# What Makes a Minibinder Better Against a DUF222 Domain-Containing Protein

The target is a DUF222 domain-containing protein from *Rhodococcus*, and the binder is an 85-residue minibinder.

Target sequence: MSSTGGLAADQVREHLTALDDAVSGLLDADLSAVSDSDVVLIMQQLEKSLRRAGAVSLRLIVESAERSLPATLGYNSPNKLLVEVLRVSAADASARVAAARDLGLFHTTSGEQMEAALPETASAQRDGDIGADHARVIRKIM

Starting binder sequence: MSKKEIDKIIIKELRKIREQLYEKLVERGEPITEEEKKEILKKGKIIGKLMALLGEHIPAEMLLKIAKIAAKDLKYVKKRERKRR

Predicted starting complex, target first:
């Protein structure tokens, strides 16, 4: 492995560790003293974060496609990669791959990053303003 | 029933819902601006499809937000593609 590649992977791993720590804190939090209105606010804030995490997942699917990761690992398709590696259903894998195609930021052959096929939808999901279900229904309209 | 026939039925039902929604909003005096009313009527096809796909009880603010996003992306898509009529 290159020193640059190892350092970049370590930084990503640190972010994932911080995410896991934050989730553990939320799972362990004492909610008994939290007011009804604060419970609602917490639900809203968590939902926004989950929506944004979904956009990160799509970004990784784009990276997988751009480096031909399914073929490199011996899988017949990106859907098959997700089923085998993430243990998701075929329908879920298909939905995620289709979403990445329309909402992901791919690169040209010269290496320039392209706008998403649906840039307003992609931006809204990255900001947590809509979820995957909202994005899916927008895509069906197109 | 064919896909085209199903779409026709959905569009007909969305037009009915749009008219009923407009009447209810005007009768109730809810805080939707005249500009938003025009947008809903012009984009009734989009809003009606969203209501059918998202279920019956999406908050009006969320529906309008999603419709605005969809309308902007639809313009973007139509700029690059076929005029399909």
């Amino acid at each position: 492995m290159s020193s640059t590649g190892g350092l970049a992977a370590d930084q990503v791993r640190e972010h994932l560790t911080a995410l896991d720590d934050a989730v553990s804190g939320l799972l362990d939090a004492d909610l008994s003293a939290v007011s009804d209105s604060d419970v609602v606010l917490i639900m809203q804030q968590l939902e926004k974060s989950l929506r944004r995490a979904g956009a990160v997942s799509l970004r990784l699917i784009v990276e997988s496609a751009e480096r031909s990761l399914p073929a490199t690992l011996g899988y017949n398709s990106p859907n098959k990669l997700l089923v085998e590696v993430l243990r998701v259903s075929a329908a879920d894998a298909s939905a995620r791959v289709a979403a990445a195609r329309d909402l992901g930021l791919f690169h040209t052959t010269s290496g320039e990053q392209m706008e998403a096929a649906l840039p307003e939808t992609a931006s809204a999901q990255r900001d947590g303003d809509i979820g995957a279900d909202h994005a899916r229904v927008i895509r069906k309209i197109m | 029933m064919s896909k085209k026939e199903i779409d026709k039925i959905i569009i007909k039902e969305l037009r009915k819902i749009r008219e009923q929604l407009y009447e209810k909003l005007v009768e109730r005096g809810e805080p939707i601006t005249e500009e938003e009313k025009k947008e809903i009527l012009k984009k009734g096809k989009i809003i009606g499809k969203l209501m059918a796909l998202l279920g019956e009880h999406i908050p009006a603010e969320m529906l309008l937000k999603i419709a605005k996003i969809a309308a902007k992306d639809l313009k973007y898509v139509k700029k690059r593609e076929r005029k399909r009529r």

Every structure here is a computed model and every verdict on binding is inferred from such models; nothing has been measured.

## 1. L to Y at position 74

How does the variant with L to Y at position 74, on helix 3 of the binder, compare with the starting design, which is the current lead, in its affinity for the target?

It is predicted to match the lead closely, so the lead stays as it is. L74 rests against the target's M142, in a loop, and Y74 does the same. The neighboring binder residue D73 also picks up contact with M142. Leucine and tyrosine both offer M142 a largely nonpolar surface, which probably explains why the swap costs nothing and gains nothing.

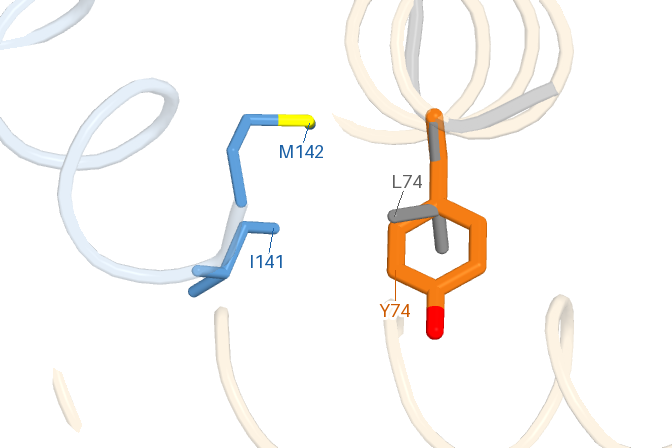
L to Y at position 74, with the old side chain in gray, the new one in orange and the target's I141 and M142 in blue. These views use one predicted model apiece and draw its polar contacts as dashes; the text follows the consensus of the predictions, so the two can differ.

## 2. L to V at position 54

Which better describes the variant with L to V at position 54, on helix 2 of the binder: a stronger binder than the current lead, or a weaker one?

Neither; it is predicted to bind equivalently, and the lead does not change. L54 lies against the target's V137, on a helix, and the shorter V54 keeps that contact. Both side chains are hydrophobic, as is V137, so the small loss of bulk is apparently tolerated.

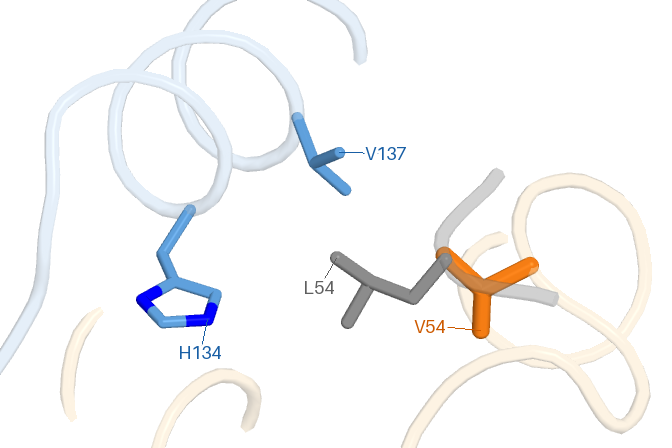
L to V at position 54, with the target's H134 and V137 drawn.

## 3. L to I at position 54

Is the variant with L to I at position 54 a stronger binder than the current lead?

No, it is predicted to be equivalent, and the lead is kept. I54 still meets the target's V137, just as L54 does. Elsewhere, the binder's K65 gains a side-chain hydrogen bond to the backbone of the target's D129, while the binder's I46 loses its contact with the target's I141. Taken with the valine variant, this suggests that V137 needs a hydrophobic partner here but is not particular about its shape.

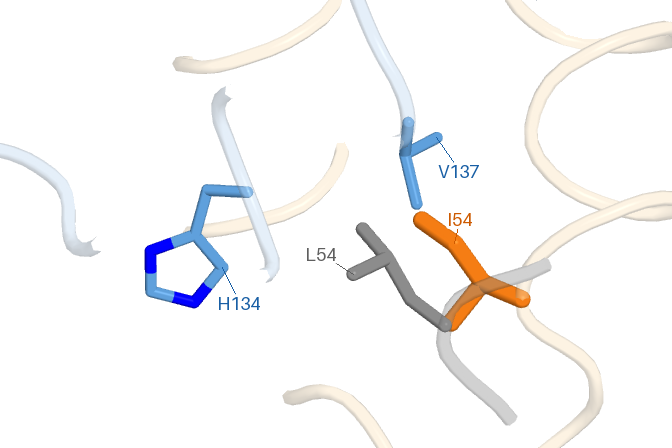
L to I at position 54, with the target's H134 and V137 drawn.

## 4. K to R at position 65

How does the variant with K to R at position 65, on helix 3 of the binder, compare with the current lead in predicted affinity?

It comes out about level, so the lead stays in place. K65 makes only light contact with the target's D129, in a loop, and R65 does no more. Around it, the binder's Y76 gains a hydrogen bond to the target's E115, R80 gains contact with the target's A117, and I46 again loses the target's I141. Both lysine and arginine carry a positive charge that suits the acidic D129, which may be why the exchange is neutral.

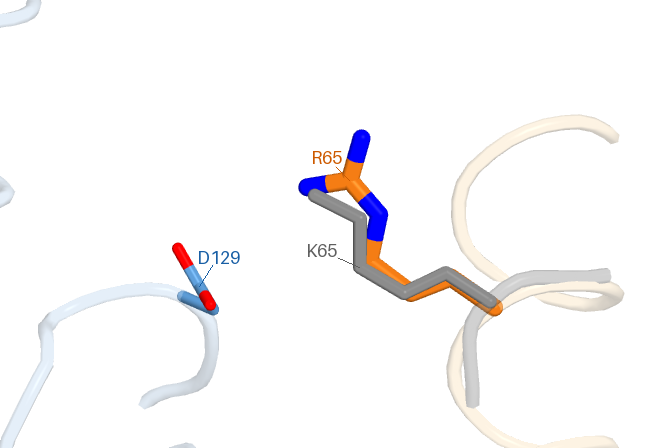
K to R at position 65, with the target's D129 drawn.

## 5. K to M at position 43

Which better describes the variant with K to M at position 43, on helix 2: a stronger binder than the current lead, or a weaker one?

A stronger one, by prediction, and it becomes the new lead. Yet neither K43 nor M43 has any lasting contact with the target. The change removes a positive charge and puts a hydrophobic side chain in its place, so any benefit presumably comes indirectly, through the binder itself. The contacts do not show how.

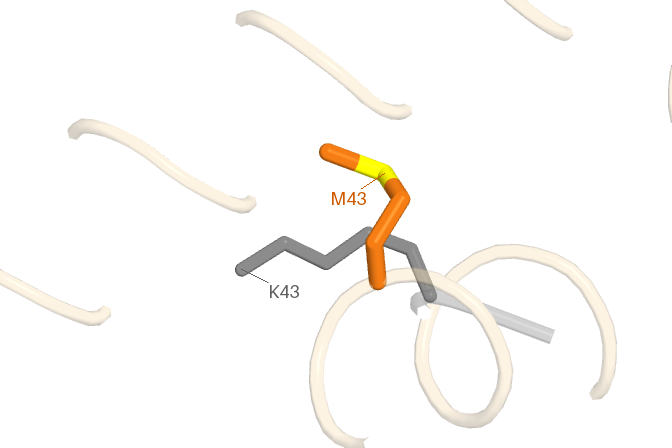
K to M at position 43, where no target residue is close enough to be drawn.

## 6. I to E at position 11

Is the variant with I to E at position 11, on helix 1 of the binder, a stronger binder than the current lead, which now carries M43?

No, the prediction is equivalent binding, and the lead is unchanged. Neither I11 nor E11 holds a lasting contact with the target. Trading a hydrophobic side chain for a charged one is a drastic step, but in this pose helix 1 takes little part in the interface, which probably keeps the effect small.

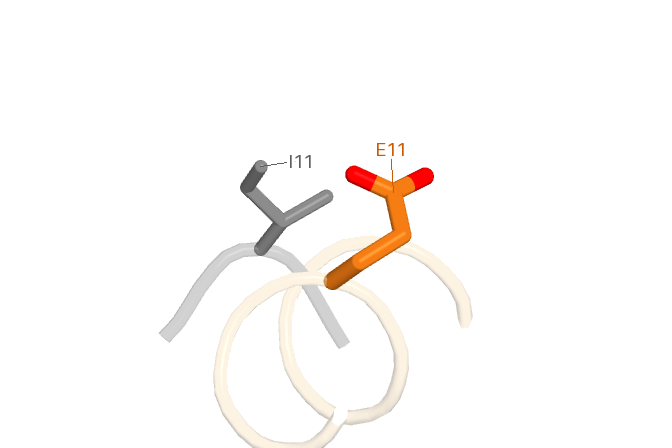
I to E at position 11, with the old binder laid onto the new pose and no target residue close enough to be drawn.

## 7. I to F at position 69

How does the variant with I to F at position 69, on helix 3, compare with the current lead in its affinity for the target?

It is predicted to fall far short, and the lead stays. I69 sits against three residues on the target's helices: E120, T121 and I138. For F69 the model gives no placement that can be trusted, so its contacts cannot be read. A likely reason is size: phenylalanine is bulkier than isoleucine and may not fit where I69 does.

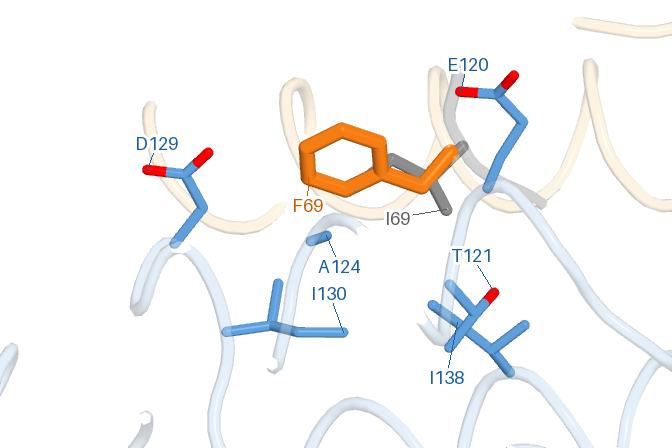
I to F at position 69, with the target's E120, T121, A124, D129, I130 and I138 drawn.

## 8. I to A at position 69

Which better describes the variant with I to A at position 69: a stronger binder than the current lead, or a weaker one?

A weaker one, by prediction, so I69 is kept. A69 faces the same E120, T121 and I138 of the target, but only lightly. The binder's K65 gains a salt bridge with the target's D129, while M62 loses contact with the target's I130. Alanine is probably too small to fill the space that isoleucine occupies, and the new salt bridge does not seem to make up for it.

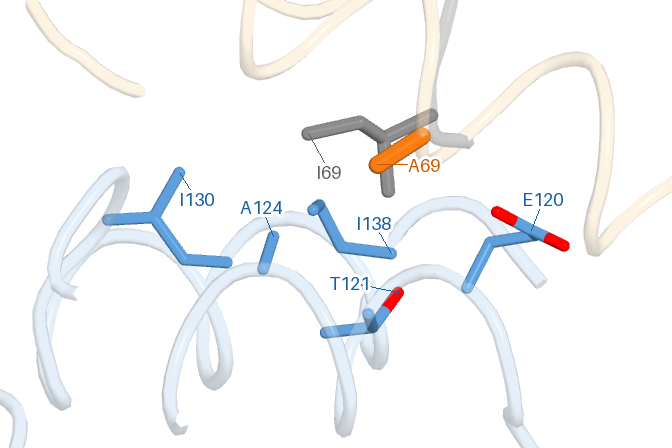
I to A at position 69, with the target's E120, T121, A124, I130 and I138 drawn.

## 9. I to L at position 66

Is the variant with I to L at position 66, one helical turn before I69, a stronger binder than the current lead?

Yes, it is predicted to be stronger, and L66 is carried forward. I66 touches the target's H134 and I138; L66 keeps H134 but lets go of I138. Meanwhile the binder's A70 gains contact with the target's I141. The two side chains are equally hydrophobic in broad terms and differ mainly in shape, so the gain may reflect a better fit of helix 3 as a whole.

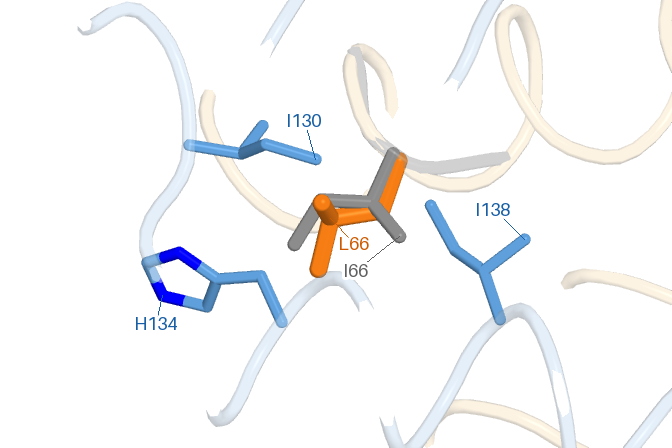
I to L at position 66, with the target's I130, H134 and I138 drawn.

## 10. V to A at position 77

How does the variant with V to A at position 77, near the end of helix 3, compare with the current lead in predicted affinity?

It falls short, and the lead stays as it is. V77 only grazes the target's A117 and L118, both in a loop, and A77 loses even that. The binder's R80 exchanges its contact with the target's A117 for a side-chain hydrogen bond to the backbone of A116. The likeliest reason is lost hydrophobic bulk beside this loop.

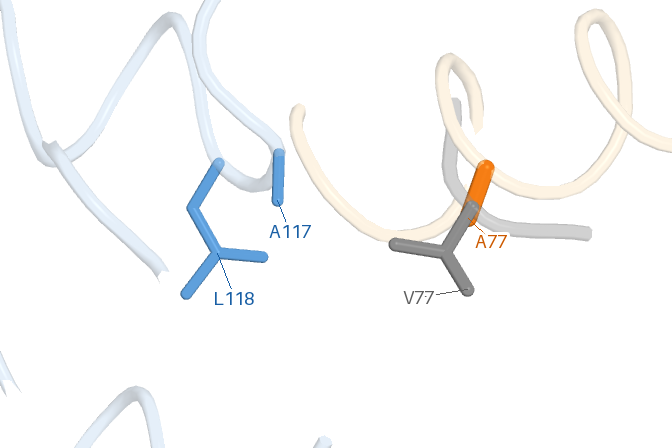
V to A at position 77, with the target's A117 and L118 drawn.

## 11. L to I at position 53

Which better describes the variant with L to I at position 53, on helix 2: a stronger binder than the current lead, or a weaker one?

Neither; the two are predicted to bind equivalently, and the lead remains. L53 lies against the target's V137 and K140, and I53 keeps both. The binder's A70 loses its contact with the target's I141. The two side chains have the same size and hydrophobic character, which fits a neutral result.

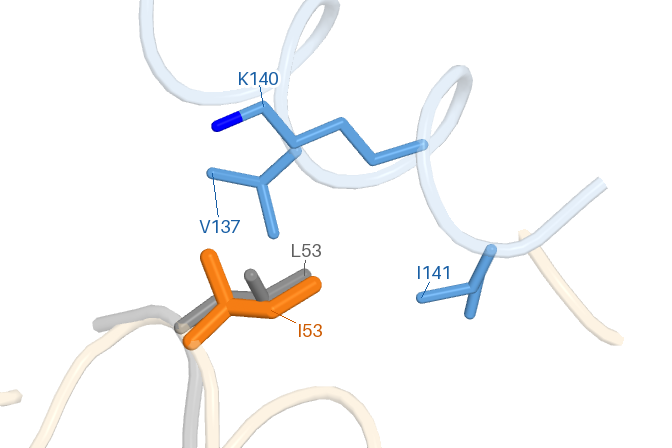
L to I at position 53, with the target's V137, K140 and I141 drawn.

## 12. K to E at position 4 and Y to K at position 76

Is the variant that combines K to E at position 4, on helix 1, with Y to K at position 76, on helix 3, a stronger binder than the current lead?

No, it is predicted to be equivalent, so neither change is kept. Position 4 has no lasting contact with the target before or after. Y76 rests on the target's P119; K76 does too, and adds a salt bridge with the target's E120. Opposite charges explain the new bridge, but it brings no visible net gain, and the pair cannot be separated.

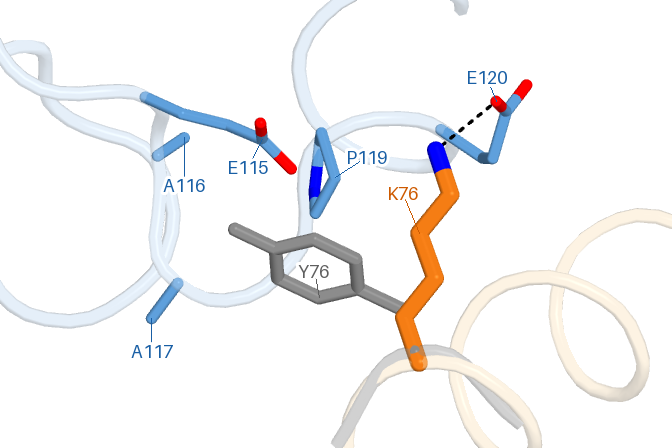
Y to K at position 76, with the target's E115, A116, A117, P119 and E120 drawn.

## 13. R to K at position 28 and K to E at position 37

How does the variant with R to K at position 28, on helix 1, and K to E at position 37, on helix 2, compare with the current lead in its affinity for the target?

It is predicted to be far stronger, and both changes enter the lead. Neither position touches the target in either version, yet the interface rearranges. On helix 2, K49 and L50 leave the target's I141, and L53 leaves V137. On helix 1, L14 and R15 now meet I141, and the R15 side chain hydrogen-bonds to the backbone of the target's K140. The first change keeps a positive charge and the second reverses one, but the contacts do not reveal how either might cause the shift, or which matters more.

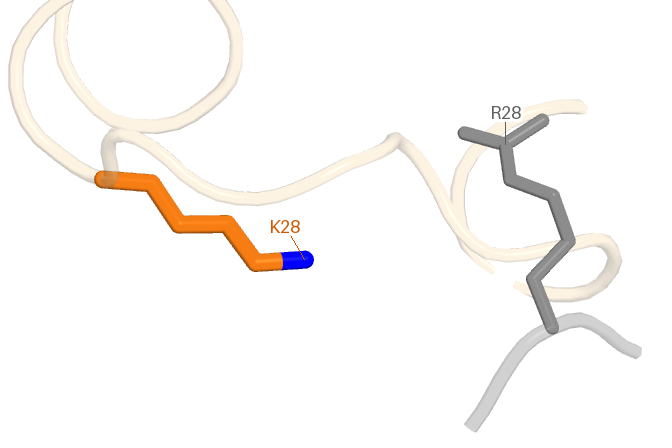
R to K at position 28, with the old binder laid onto the new pose and no target residue close enough to be drawn.

## 14. I to V at position 10 and I to L at position 32

Which better describes the variant with I to V at position 10, on helix 1, and I to L at position 32, in a loop: a stronger binder than the current lead, or a weaker one?

A far weaker one, by prediction, and the lead stays. Again, neither position has lasting contact with the target. The previous rearrangement runs backward: L14 and R15 lose their contacts with the target, while K49 and L50 return to its I141 and L53 to its V137. Small changes in hydrophobic shape may disturb how the binder's helices sit together, though the two changes cannot be told apart.

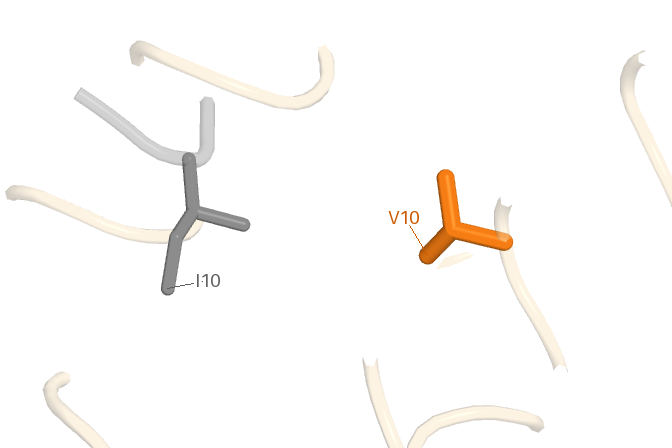
I to V at position 10, with the old binder laid onto the new pose and no target residue close enough to be drawn.

## 15. A to G at position 70

Is the variant with A to G at position 70, on helix 3, a stronger binder than the current lead?

Yes, stronger by prediction, and G70 joins the lead. A70 touches the target's I141, whereas G70 makes only slight contact with I138 and M142. The binder's R18, on helix 1, gains I141. In exchange, M51 loses the target's V137, E56 loses its salt bridge with K140, and Y76 loses E115. Glycine usually makes a helix more flexible, so this is not an obvious gain; perhaps the missing side chain lets the two proteins settle in a better position.

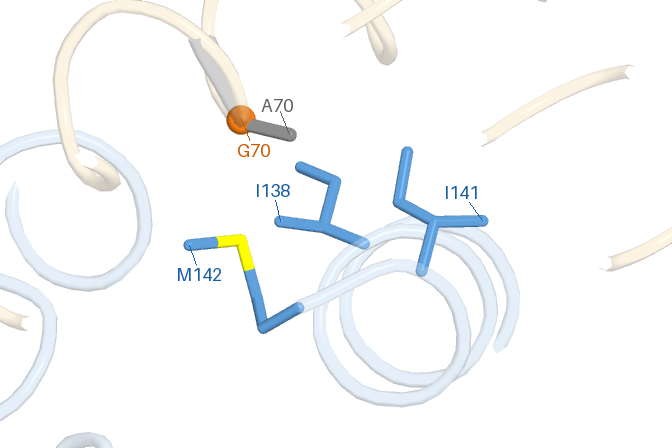
A to G at position 70, with the target's I138, I141 and M142 drawn.

## 16. I to T at position 69

How does the variant with I to T at position 69 compare with the current lead in predicted affinity?

It falls far short, and I69 stays. On paper nothing moves: T69 meets the same E120, T121 and I138 of the target as I69 does. What differs is character. Threonine is slightly smaller and carries a polar hydroxyl group, so it probably gives up hydrophobic contact that isoleucine provides. A list of neighbors alone would miss this.

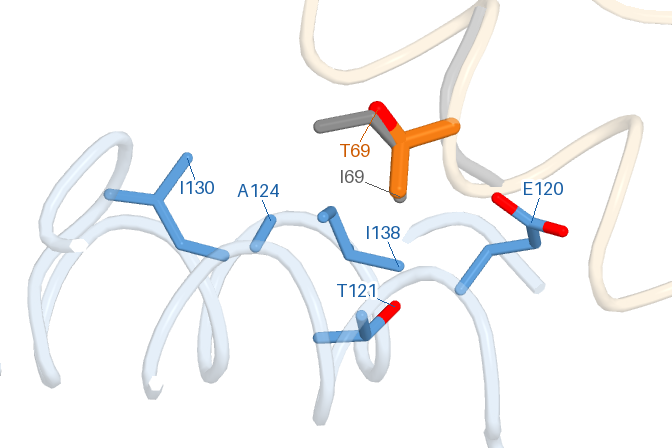
I to T at position 69, with the target's E120, T121, A124, I130 and I138 drawn.

## 17. Y to V at position 76 and V to L at position 77

Which better describes the variant with Y to V at position 76 and V to L at position 77, side by side on helix 3: a stronger binder than the current lead, or a weaker one?

Neither; equivalent binding is predicted, and the lead is unchanged. V76 keeps the contact that Y76 has with the target's P119. L77 sits firmly against the target's L118 and M142, which V77 only brushes. D73 also gains M142, and R80 gains a salt bridge with the target's E115. The larger leucine plausibly accounts for the firmer contact, but the overall result belongs to the pair.

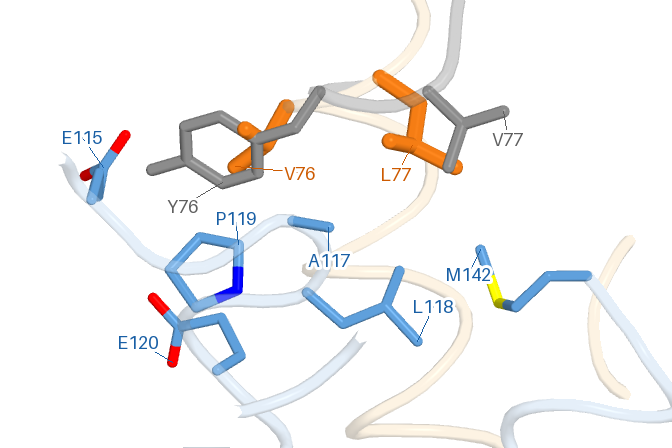
Y to V at position 76 and V to L at position 77, with the target's E115, A117, L118, P119, E120 and M142 drawn.

## 18. I to L at position 58

Is the variant with I to L at position 58, in the loop before helix 3, a stronger binder than the current lead?

No, it is predicted to be far weaker, so I58 stays. I58 lightly touches the target's H134 and V137, while L58 presses more firmly on H134. Helix 1 suffers, however: I11 loses the target's K140, R18 loses I141, and the R15 hydrogen bond moves from the backbone of K140 to that of I141. E56 regains its salt bridge with K140 and meets V137. The different shape of leucine may shift the pose, making the local gain a poor trade.

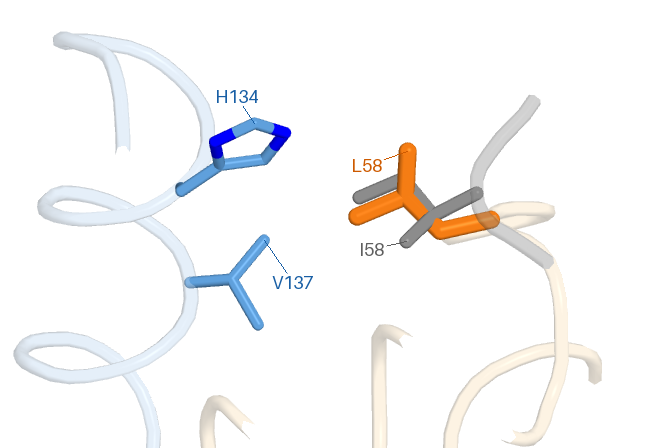
I to L at position 58, with the target's H134 and V137 drawn.

## 19. R to L at position 80

How does the variant with R to L at position 80, toward the end of helix 3, compare with the current lead in its affinity for the target?

It is predicted to fall far short, and R80 is kept. The R80 side chain hydrogen-bonds to the backbone of the target's A117 and rests against that residue; L80 has no lasting contact at all. R15 shifts to the target's M142, M51 gains V137, and R18 loses I141. Leucine's side chain cannot form hydrogen bonds, so losing that anchor is a likely cause.

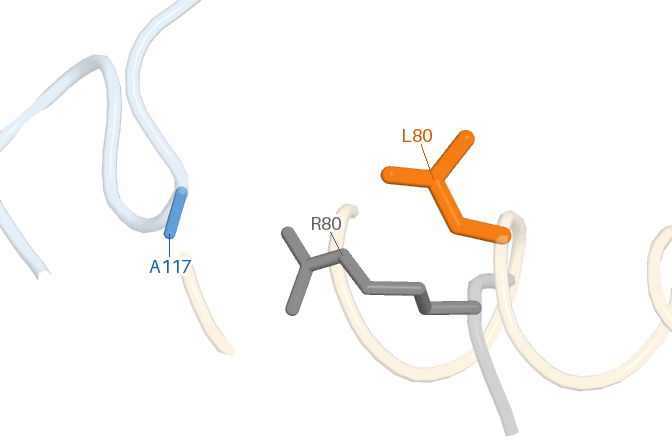
R to L at position 80, with the target's A117 drawn.

## What this target wants from a binder

The best design overall is the lead that includes G70. It carries K28, E37, M43, L66 and G70, and is predicted to bind far more strongly than the starting design.

Final binder sequence: MSKKEIDKIIIKELRKIREQLYEKLVEKGEPITEEEEKEILKMGKIIGKLMALLGEHIPAEMLLKLAKIGAKDLKYVKKRERKRR

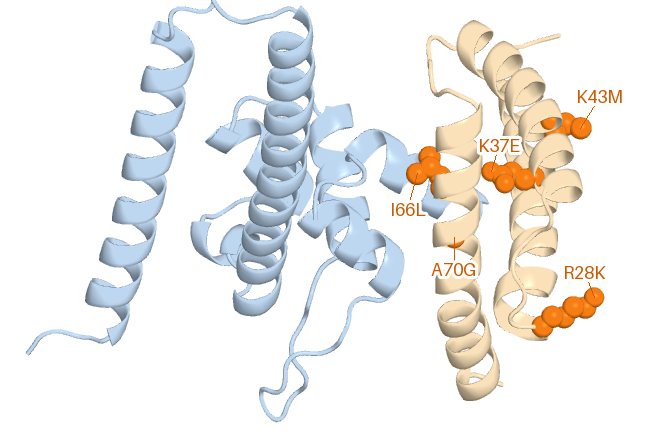
The whole final complex, with the target in pale blue, the binder in pale orange and the side chains that differ from the start as orange spheres.

The predictions favor an interface built from helices 1 and 3. At the center of helix 3, position 69 calls for isoleucine against the target's E120, T121 and I138: phenylalanine, alanine and threonine all lose, so size and hydrophobic character both seem to count. Position 66 favors leucine over isoleucine, and position 70 favors glycine over alanine. D73, never varied here, hydrogen-bonds to T121 and to the backbone of E120 and T121, which makes it a sensible residue to keep.

Near the target's loop at A117 and L118, position 80 favors arginine over leucine, and position 77 needs more bulk than alanine; leucine is tolerated there, at least alongside V76. Position 76 looks permissive, since lysine and valine both hold level, though each was tried with a second change. Tyrosine at 74 and arginine at 65 are also neutral.

On helix 1, L14, R15 and R18 gather around the target's K140 and I141, joined by I11 and by D7, whose acidic side chain pairs with K140. The neutral result for E11 predates this arrangement, so it is weak evidence that glutamate would be harmless now. The same caution applies to the neutral swaps at 53 and 54 on helix 2.

The predictions also warn against judging a change only by what it touches. M43, and the pair K28 and E37, help without touching the target, while V10 with L32 does harm from the same kind of position. At 58, leucine gains local contact and still loses badly. What to avoid, then, is anything that upsets I69, R80 or the seating of helix 1, even when the new side chain seems to fit.